The target is a DUF1330 domain-containing protein from Desulfobacterales. Its site combines a helical face with neighbouring strands, offering hydrophobic side chains bordered by charged ones.

Target sequence: MAFIEPTGRQLKKLSEMKHEGPIVMVNLLKLKKGGGQESYAKYSDASLKIVQKIGGRVIYFGKYMMPVIGDGDWDGVLLVEYPSIEAFFEMVNSPEYKATVHHRSEALEDSRLWATRPIA

The binder is a nanobody (VHH), starting from: QVQLVESGGGLVQAGGSLRLSCAASGSISVINVMGWYRQAPGKERELVAAILVGDRIKYADSVKGRFTISRDNAKNTVYLQMNSLKPEDTAVYYCNFENYDVGRIPEGPDNYWGKGTPVTVSS

Backbone model:
Amino acid sequence: MAFIEPTGRQLKKLSEMKHEGPIVMVNLLKLKKGGGQESYAKYSDASLKIVQKIGGRVIYFGKYMMPVIGDGDWDGVLLVEYPSIEAFFEMVNSPEYKATVHHRSEALEDSRLWATRPIA
Amino acid sequence: QVQLVESGGGLVQAGGSLRLSCAASGSISVINVMGWYRQAPGKERELVAAILVGDRIKYADSVKGRFTISRDNAKNTVYLQMNSLKPEDTAVYYCNFENYDVGRIPEGPDNYWGKGTPVTVSS
């Protein structure tokens, strides 16, 4: 089963968390063959500029190699730091983001997006 | 397309200091790596220092403690402060810029090089 778009339930749960300070979003990405790369490039060109504007930054970008323990089949791993949960929602709710997010949905065969709290 | 403009090389006595600059312009992606390489006559080009994604810094062992890399993200400019220079540091120093596109992970970065700036350290 593929997981591409967040559910309203999960977004609501995140928005209600009592957390102060930065969060790091862990992105696992599997691109569709035949156009997935091109579609994701359109999305990332726009969305990463929005991330910068709200005070976020890319802190890690890696090419998937293999699972050392367990299973998995990915193309890449991207870690994005946001200064707060509120900053993440500022991006997601912005008209600029909404205009580009369909490129992400069109690009991905599968994905994971995990909200994490940095521990110093 | 990314353009690189280097400056700051020259002739200096051993023990002296130089500061190299490299300004990048053009189609700069959010995910990029900037750094310095050098090539002495008759030798292979070698990494000197780079600022990686997440602002992690890598130095060649031969320059650790003497050279400091930094960048100004607003100006897309990387600097190399070279202190306690030795004759062995004599080389042409090249700015390197790597542009990454998340959508093209298997293809790797687009790679750009400056023209090089000569540094000569006299004894």

All structures and binding changes here are computational predictions, not experimental observations. Numbering is sequential along each chain, and residues belong to the binder unless marked as the target's. Each mutant is made from, and compared with, the best design so far, called the baseline.

Is p.Ile31Leu with p.Asp55Thr likely to hurt the interaction? Ile31 in CDR1 rests against target Leu48, Val58 and Phe61, while Asp55 in CDR2 forms a salt bridge with target Arg57.

Result: Yes, it is predicted to hurt. The mutant cannot be placed reliably on the target. Altered branching at 31 or the lost charge at 55 could be responsible.

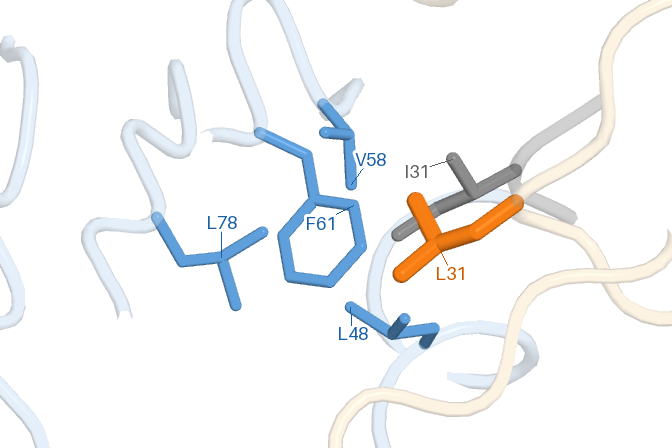
Substitution p.Ile31Leu beside target Leu48, Val58 and Phe61, with the old side chain gray, the new one orange and target residues blue. Only one of the repeated predictions is pictured each time, with dashes for its possible hydrogen bonds; the discussion ignores those that don't recur across predictions.

Would p.Asp101Ser with p.Arg104Tyr make a stronger or a weaker candidate? In CDR3, Asp101 lies against target Ala41 and Arg104 grazes target Gln37.

Result: Stronger, by prediction, and both substitutions enter the baseline. Tyr104 settles against target Gln37 and Ala41, Ser101 makes only light contacts, and Val102 now reaches target Leu78. The aromatic ring plausibly covers the helix better, while serine removes a negative charge near target Asp45.

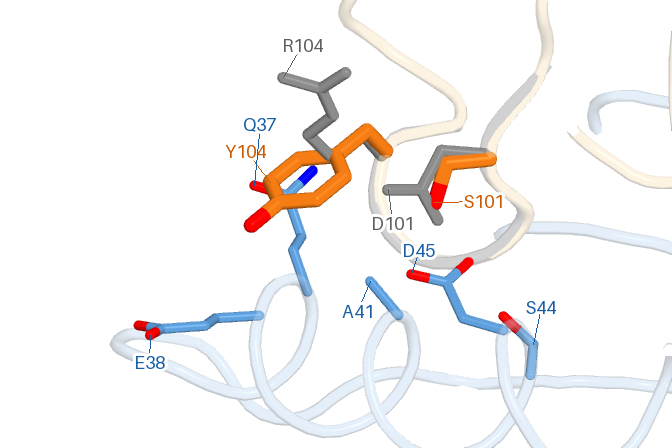
Substitutions p.Asp101Ser and p.Arg104Tyr with target Gln37, Glu38, Ala41 and Asp45.

Is p.Gly103Glu expected to enhance or reduce affinity? Gly103 skims target Leu31, Gln37, Tyr40, Ala41 and Ser44.

Result: It is expected to reduce affinity sharply, and no dependable binding arrangement emerges. With the target so close around this glycine, there is probably no room for a long, charged side chain.

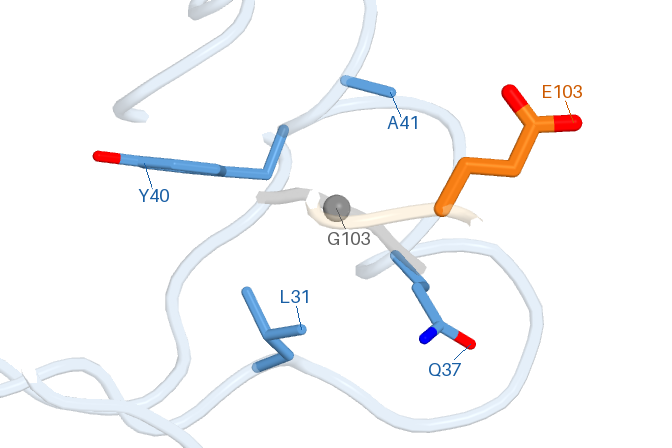
Substitution p.Gly103Glu among target Leu31, Gln37, Tyr40 and Ala41.

Can the mutant with p.Ile31Val and p.Gly54Ala out-bind the baseline? Ile31 meets target Leu48, Val58 and Phe61, and Gly54 brushes target Arg57, Val58 and Ile59.

Result: No, it is predicted to fall far short, and its placement is uncertain. Valine may underfill the hydrophobic patch, or alanine may crowd the target strand.

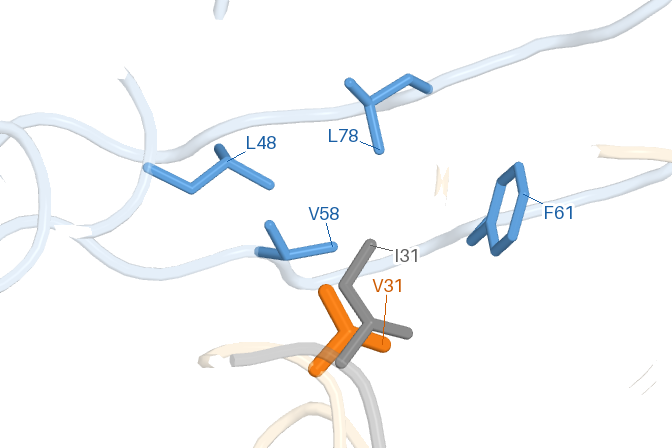
Substitution p.Ile31Val with target Leu48, Val58, Phe61 and Leu78.

Are p.Ser101Ala and p.Val102Tyr together likely to harm binding? Ser101 lightly touches target Ala41, Asp45 and Phe61, while Val102 nestles among target Tyr40, Ser44, Phe61 and Leu78.

Result: Yes, severe harm is predicted, with no trustworthy complex. Tyrosine may be too large for the space that valine occupies, though the lost serine hydroxyl could also matter.

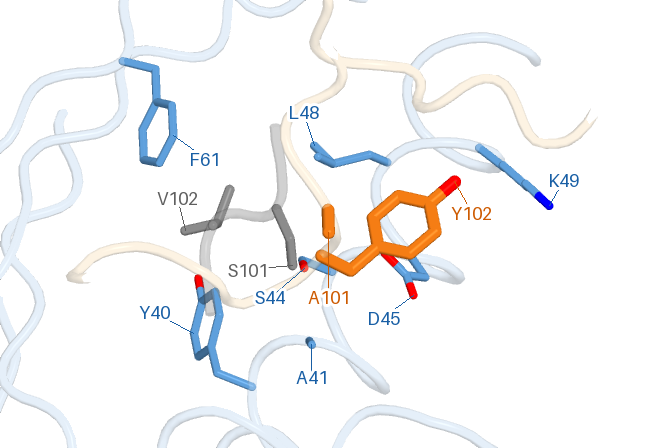
Substitutions p.Ser101Ala and p.Val102Tyr, laid onto the earlier design's pose, with target Tyr40, Ala41, Ser44 and Phe61.

Would p.Ser29Arg give a stronger or a weaker binder? Ser29 in CDR1 has no lasting contact with the target.

Result: Much stronger, according to the prediction, and this mutant becomes the baseline. Arg29 forms a salt bridge with target Asp45. Its long, positive side chain apparently reaches an acidic partner that serine cannot, putting an idle position to work.

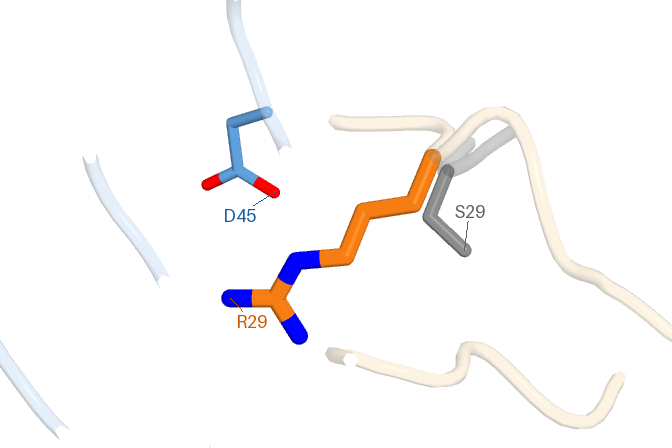
Substitution p.Ser29Arg with target Asp45.

Should p.Val53Thr with p.Ser101Lys raise or lower affinity? Val53 lies on target Val58, Ile59 and Tyr60, and Ser101 grazes target Ala41 and Phe61.

Result: It is expected to lower affinity greatly. Thr53 keeps the same neighbours, Lys101 only brushes target Ala41, and Val102 loses target Leu78. A hydroxyl on a hydrophobic surface may be costly, as may a lysine without a charge partner.

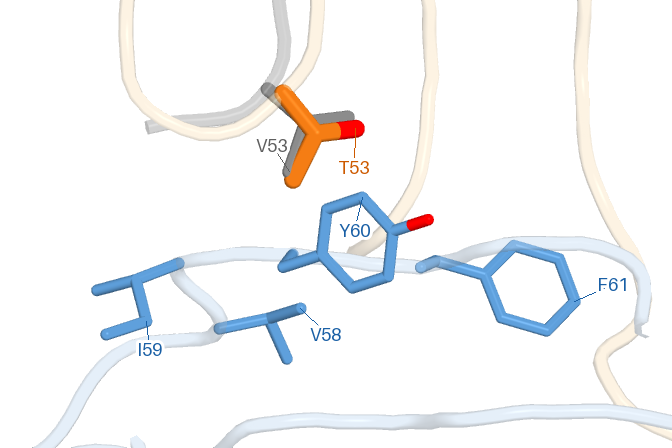
Substitution p.Val53Thr beside target Val58, Ile59 and Tyr60.

Can p.Val102Pro with p.Pro106Asn bind better than the baseline? Val102 contacts target Tyr40, Ser44, Phe61 and Leu78, whereas Pro106 scarcely reaches target Gln37 and Lys63.

Result: Yes, it is predicted to, and both substitutions are carried forward. Pro102 retains valine's partners except target Leu78, and Asn106 hydrogen-bonds to target Asp75. The gain could come from that bond, from proline stiffening the loop at a new point, or from both.

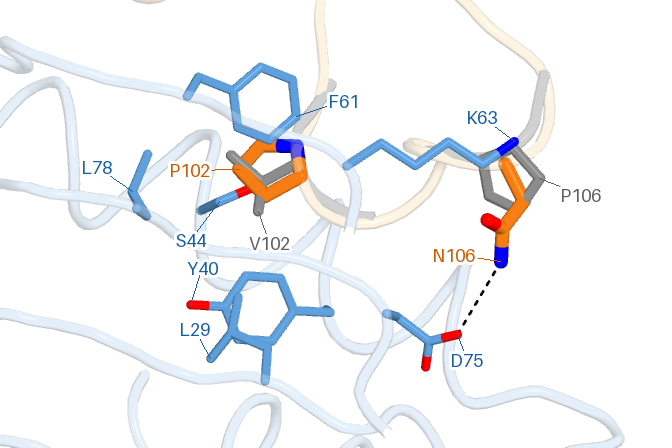
Substitutions p.Val102Pro and p.Pro106Asn with target Tyr40, Ser44, Phe61 and Asp75.

Is the interaction likely to suffer from p.Ser101Val with p.Ile105Arg? Ser101 skims target Ala41, Ser44 and Phe61, and Ile105 leans on target Phe61, Lys63 and Asp75.

Result: Yes, modelled binding suffers badly. Val101 meets target Tyr40 and Ala41. Arg105 gains a salt bridge to target Asp73 and a hydrogen bond to the backbone of target Trp74, but leaves target Phe61 and approaches the positive target Lys30. Val53 and Tyr104 also lose contacts, so the new polar bonds seem not to repay the disruption.

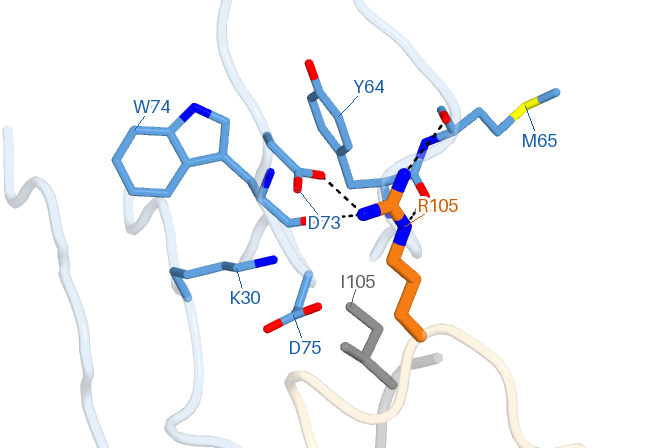
Substitution p.Ile105Arg, with the old binder laid onto the new pose, near target Lys30, Asp73 and Trp74.

Would p.Ile105His with p.Asn106Gln be a stronger or a weaker candidate? Ile105 sits against target Phe61, Lys63 and Asp75, and Asn106 hydrogen-bonds to that same aspartate.

Result: Far weaker, the prediction suggests. His105 makes a backbone hydrogen bond with target Lys63 but gives up target Phe61, and Gln106 loses the bond to target Asp75. Val53 and Tyr104 shed contacts too. Histidine may be too polar here, or glutamine too long.

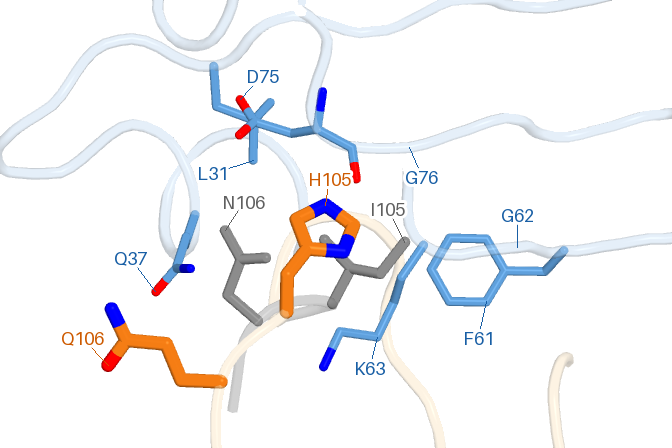
Substitutions p.Ile105His and p.Asn106Gln with target Phe61, Lys63 and Asp75.

Is p.Tyr100Val with p.Ser101Leu expected to be affinity-enhancing or affinity-reducing? Tyr100 rests on target Phe61, and Ser101 lightly meets target Ala41, Ser44 and Phe61.

Result: Expected to be strongly reducing. Val100 still touches target Phe61, but Leu101 lies against the charged target Asp45. Ile31 loses target Phe61, Val53 loses target Ile59, and Asn106 trades target Asp75 for target Lys63, suggesting that the fit shifts across all three loops.

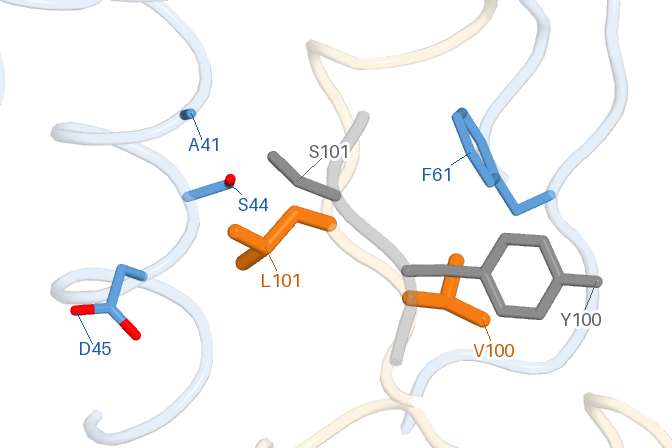
Substitutions p.Tyr100Val and p.Ser101Leu with target Ala41, Ser44, Asp45 and Phe61.

Can the p.Asp55Ser mutant out-bind the baseline? By now, Asp55 makes only glancing contact with target Arg57.

Result: No, the prediction is roughly a tie, and Asp55 stays. Ser55 has no persistent target contact, which suggests that the aspartate contributes little in this baseline.

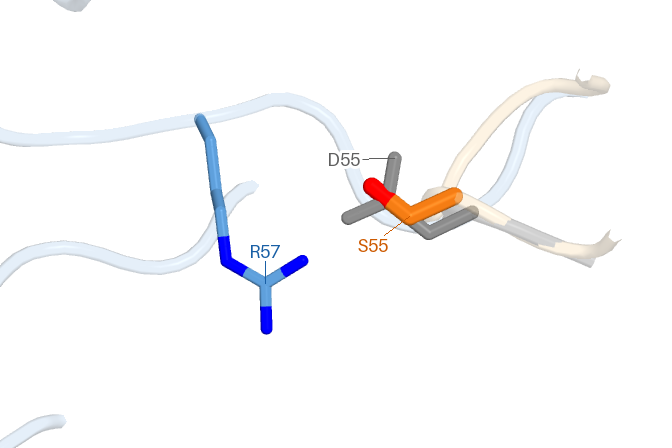
Substitution p.Asp55Ser with target Arg57.

Is p.Tyr104Val likely to hurt the interaction? Tyr104 covers target Gln37, Glu38 and Ala41.

Result: Yes, a large loss is predicted. Val104 only grazes target Gln37, and Asn106 loses its bond to target Asp75. This lone substitution shows that the tyrosine matters, probably because its broad ring spans the helical surface and steadies the loop.

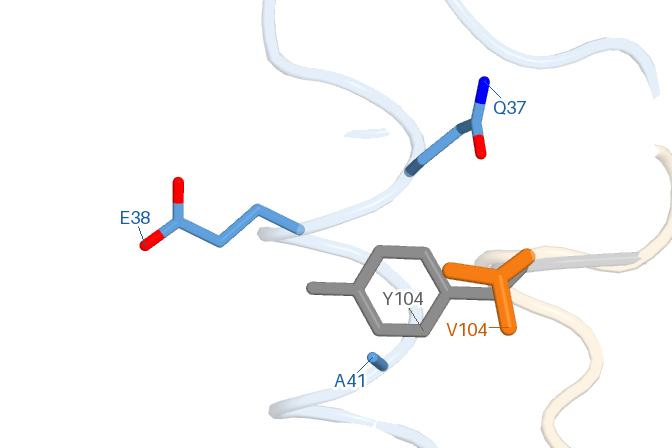
Substitution p.Tyr104Val beside target Gln37, Glu38 and Ala41.

Would p.Pro102Val with p.Tyr104Lys bind more strongly or more weakly? Pro102 fits against target Tyr40, Ser44 and Phe61, and Tyr104 against target Gln37, Glu38 and Ala41.

Result: More weakly, as modelled. Val102 regains target Leu78, but Lys104 merely brushes target Gln37, and Asn106 switches from target Asp75 to target Lys63. Losing the ring likely outweighs anything valine restores.

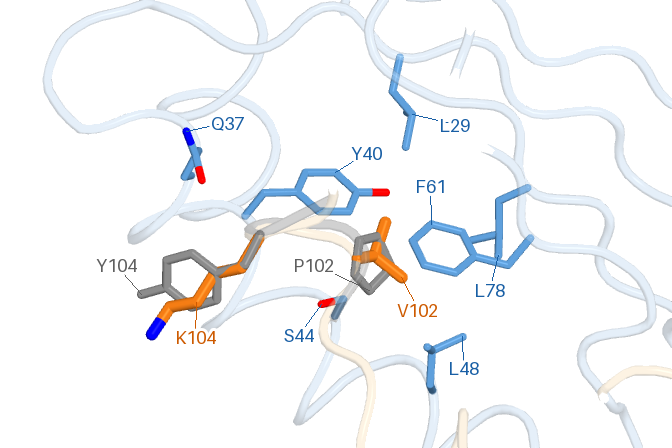
Substitutions p.Pro102Val and p.Tyr104Lys with target Gln37, Tyr40, Phe61 and Leu78.

Should p.Arg56Ile with p.Ser101Asp enhance or reduce affinity? Arg56 just reaches target Ile59 and Tyr60, while Ser101 skims target Ala41, Ser44 and Phe61.

Result: It is expected to reduce affinity. Ile56 finds no steady partner, and Asp101 rests on target Ala41. The links from Arg29 to target Asp45, Tyr104 to target Glu38 and Asn106 to target Asp75 disappear. A negative charge at 101 may sit poorly beside this acidic helix.

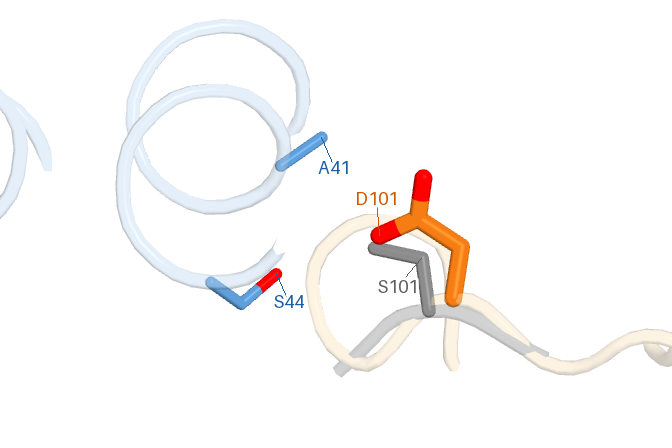
Substitution p.Ser101Asp with target Ala41 and Ser44.

Can p.Pro102Ile with p.Tyr104Arg outdo the baseline? Pro102 contacts target Tyr40, Ser44 and Phe61, and Tyr104 lies along target Gln37, Glu38 and Ala41.

Result: No, its computed binding falls far short. Ile102 adds target Leu78, but Arg104 hardly engages target Gln37, and Asn106 again swaps target Asp75 for target Lys63. Extra hydrophobic contact at 102 seems not to offset the missing tyrosine.

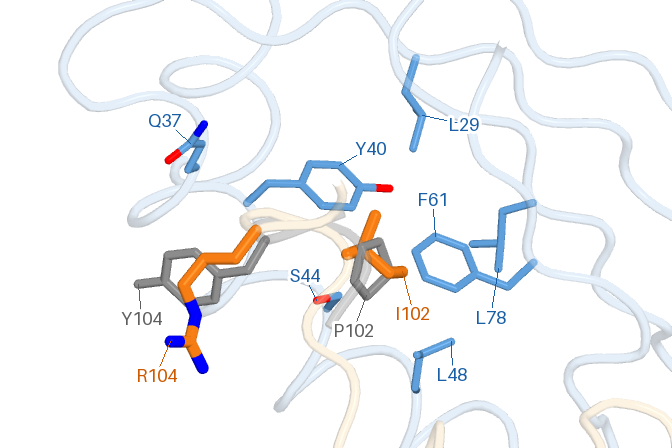
Substitutions p.Pro102Ile and p.Tyr104Arg with target Gln37, Tyr40, Phe61 and Leu78.

Are p.Ile31Trp and p.Tyr104Val likely to impair binding? Ile31 sits on target Leu48, Val58 and Phe61, and Tyr104 on target Gln37, Glu38 and Ala41.

Result: Yes, the predicted damage is large, and the complex is left unresolved. Valine at 104 is already costly alone, so the effect of tryptophan is unclear, though it may overfill its patch.

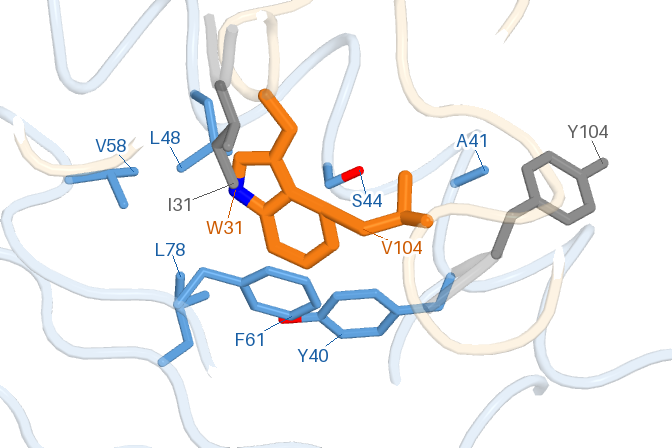
Substitutions p.Ile31Trp and p.Tyr104Val with target Ala41, Leu48, Val58 and Phe61.

Would p.Asp55Thr with p.Pro102Arg make a stronger or a weaker candidate? Asp55 grazes target Arg57, and Pro102 is tucked against target Tyr40, Ser44 and Phe61.

Result: Much weaker, by prediction, with no credible placement on the target. Since position 55 tolerates serine, the likelier cause is a long, charged arginine forced into a snug aromatic recess.

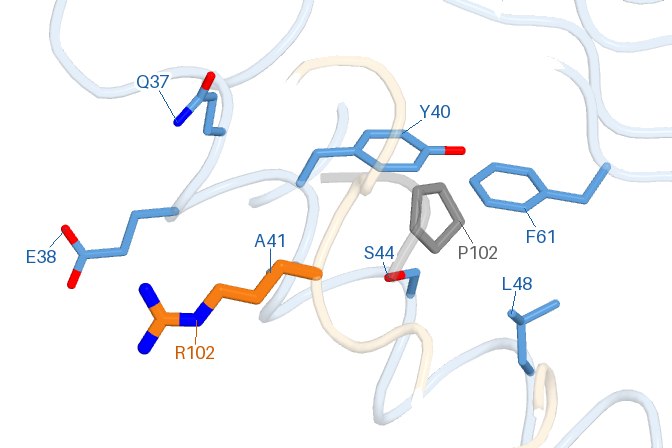
Substitution p.Pro102Arg, laid onto the earlier design's pose, with target Tyr40, Ser44 and Phe61.

The best design overall carries p.Ser29Arg, p.Asp101Ser, p.Val102Pro, p.Arg104Tyr and p.Pro106Asn. It is predicted to bind far better than the starting nanobody, and its interface is modelled with confidence.

Final sequence: QVQLVESGGGLVQAGGSLRLSCAASGSIRVINVMGWYRQAPGKERELVAAILVGDRIKYADSVKGRFTISRDNAKNTVYLQMNSLKPEDTAVYYCNFENYSPGYINEGPDNYWGKGTPVTVSS

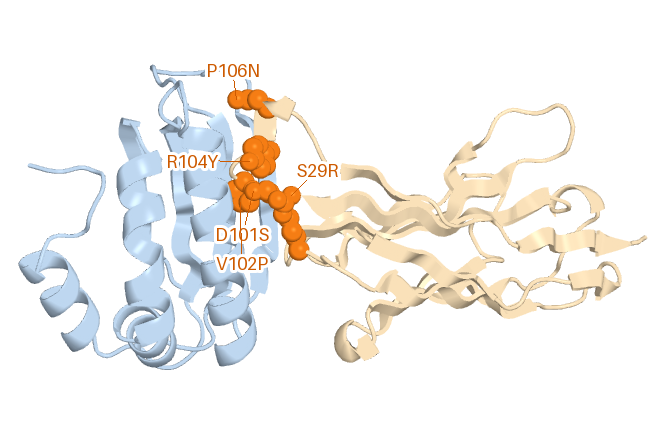
The whole final complex, with the target pale blue, the binder pale orange and side chains that differ from the start as orange spheres.

For this target, the predictions favor a hydrophobic centre, with Ile31, Tyr100, Pro102 and Ile105 gathered around target Phe61. Val53 extends it along target Val58, Ile59 and Tyr60, and Val30 rests on target Leu48, Lys49 and Gln52. The clearest preferences, each supported by a lone substitution, are arginine at 29 to pair with target Asp45, glycine at 103 where space looks tight, and tyrosine at 104 to cover the helix. Hydrogen bonds from Asn106 to target Asp75 and from Glu107 to target Gln37 complete the interface.

The predictions also favor a small, uncharged serine at 101 and a compact nonpolar residue at 102, while 55 accepts aspartate or serine. They argue against reshaping Ile31, putting tyrosine or arginine at 102, and placing polar side chains at 53 or 105, although these warnings come from paired substitutions. New polar bonds appear most useful when they leave the hydrophobic centre intact.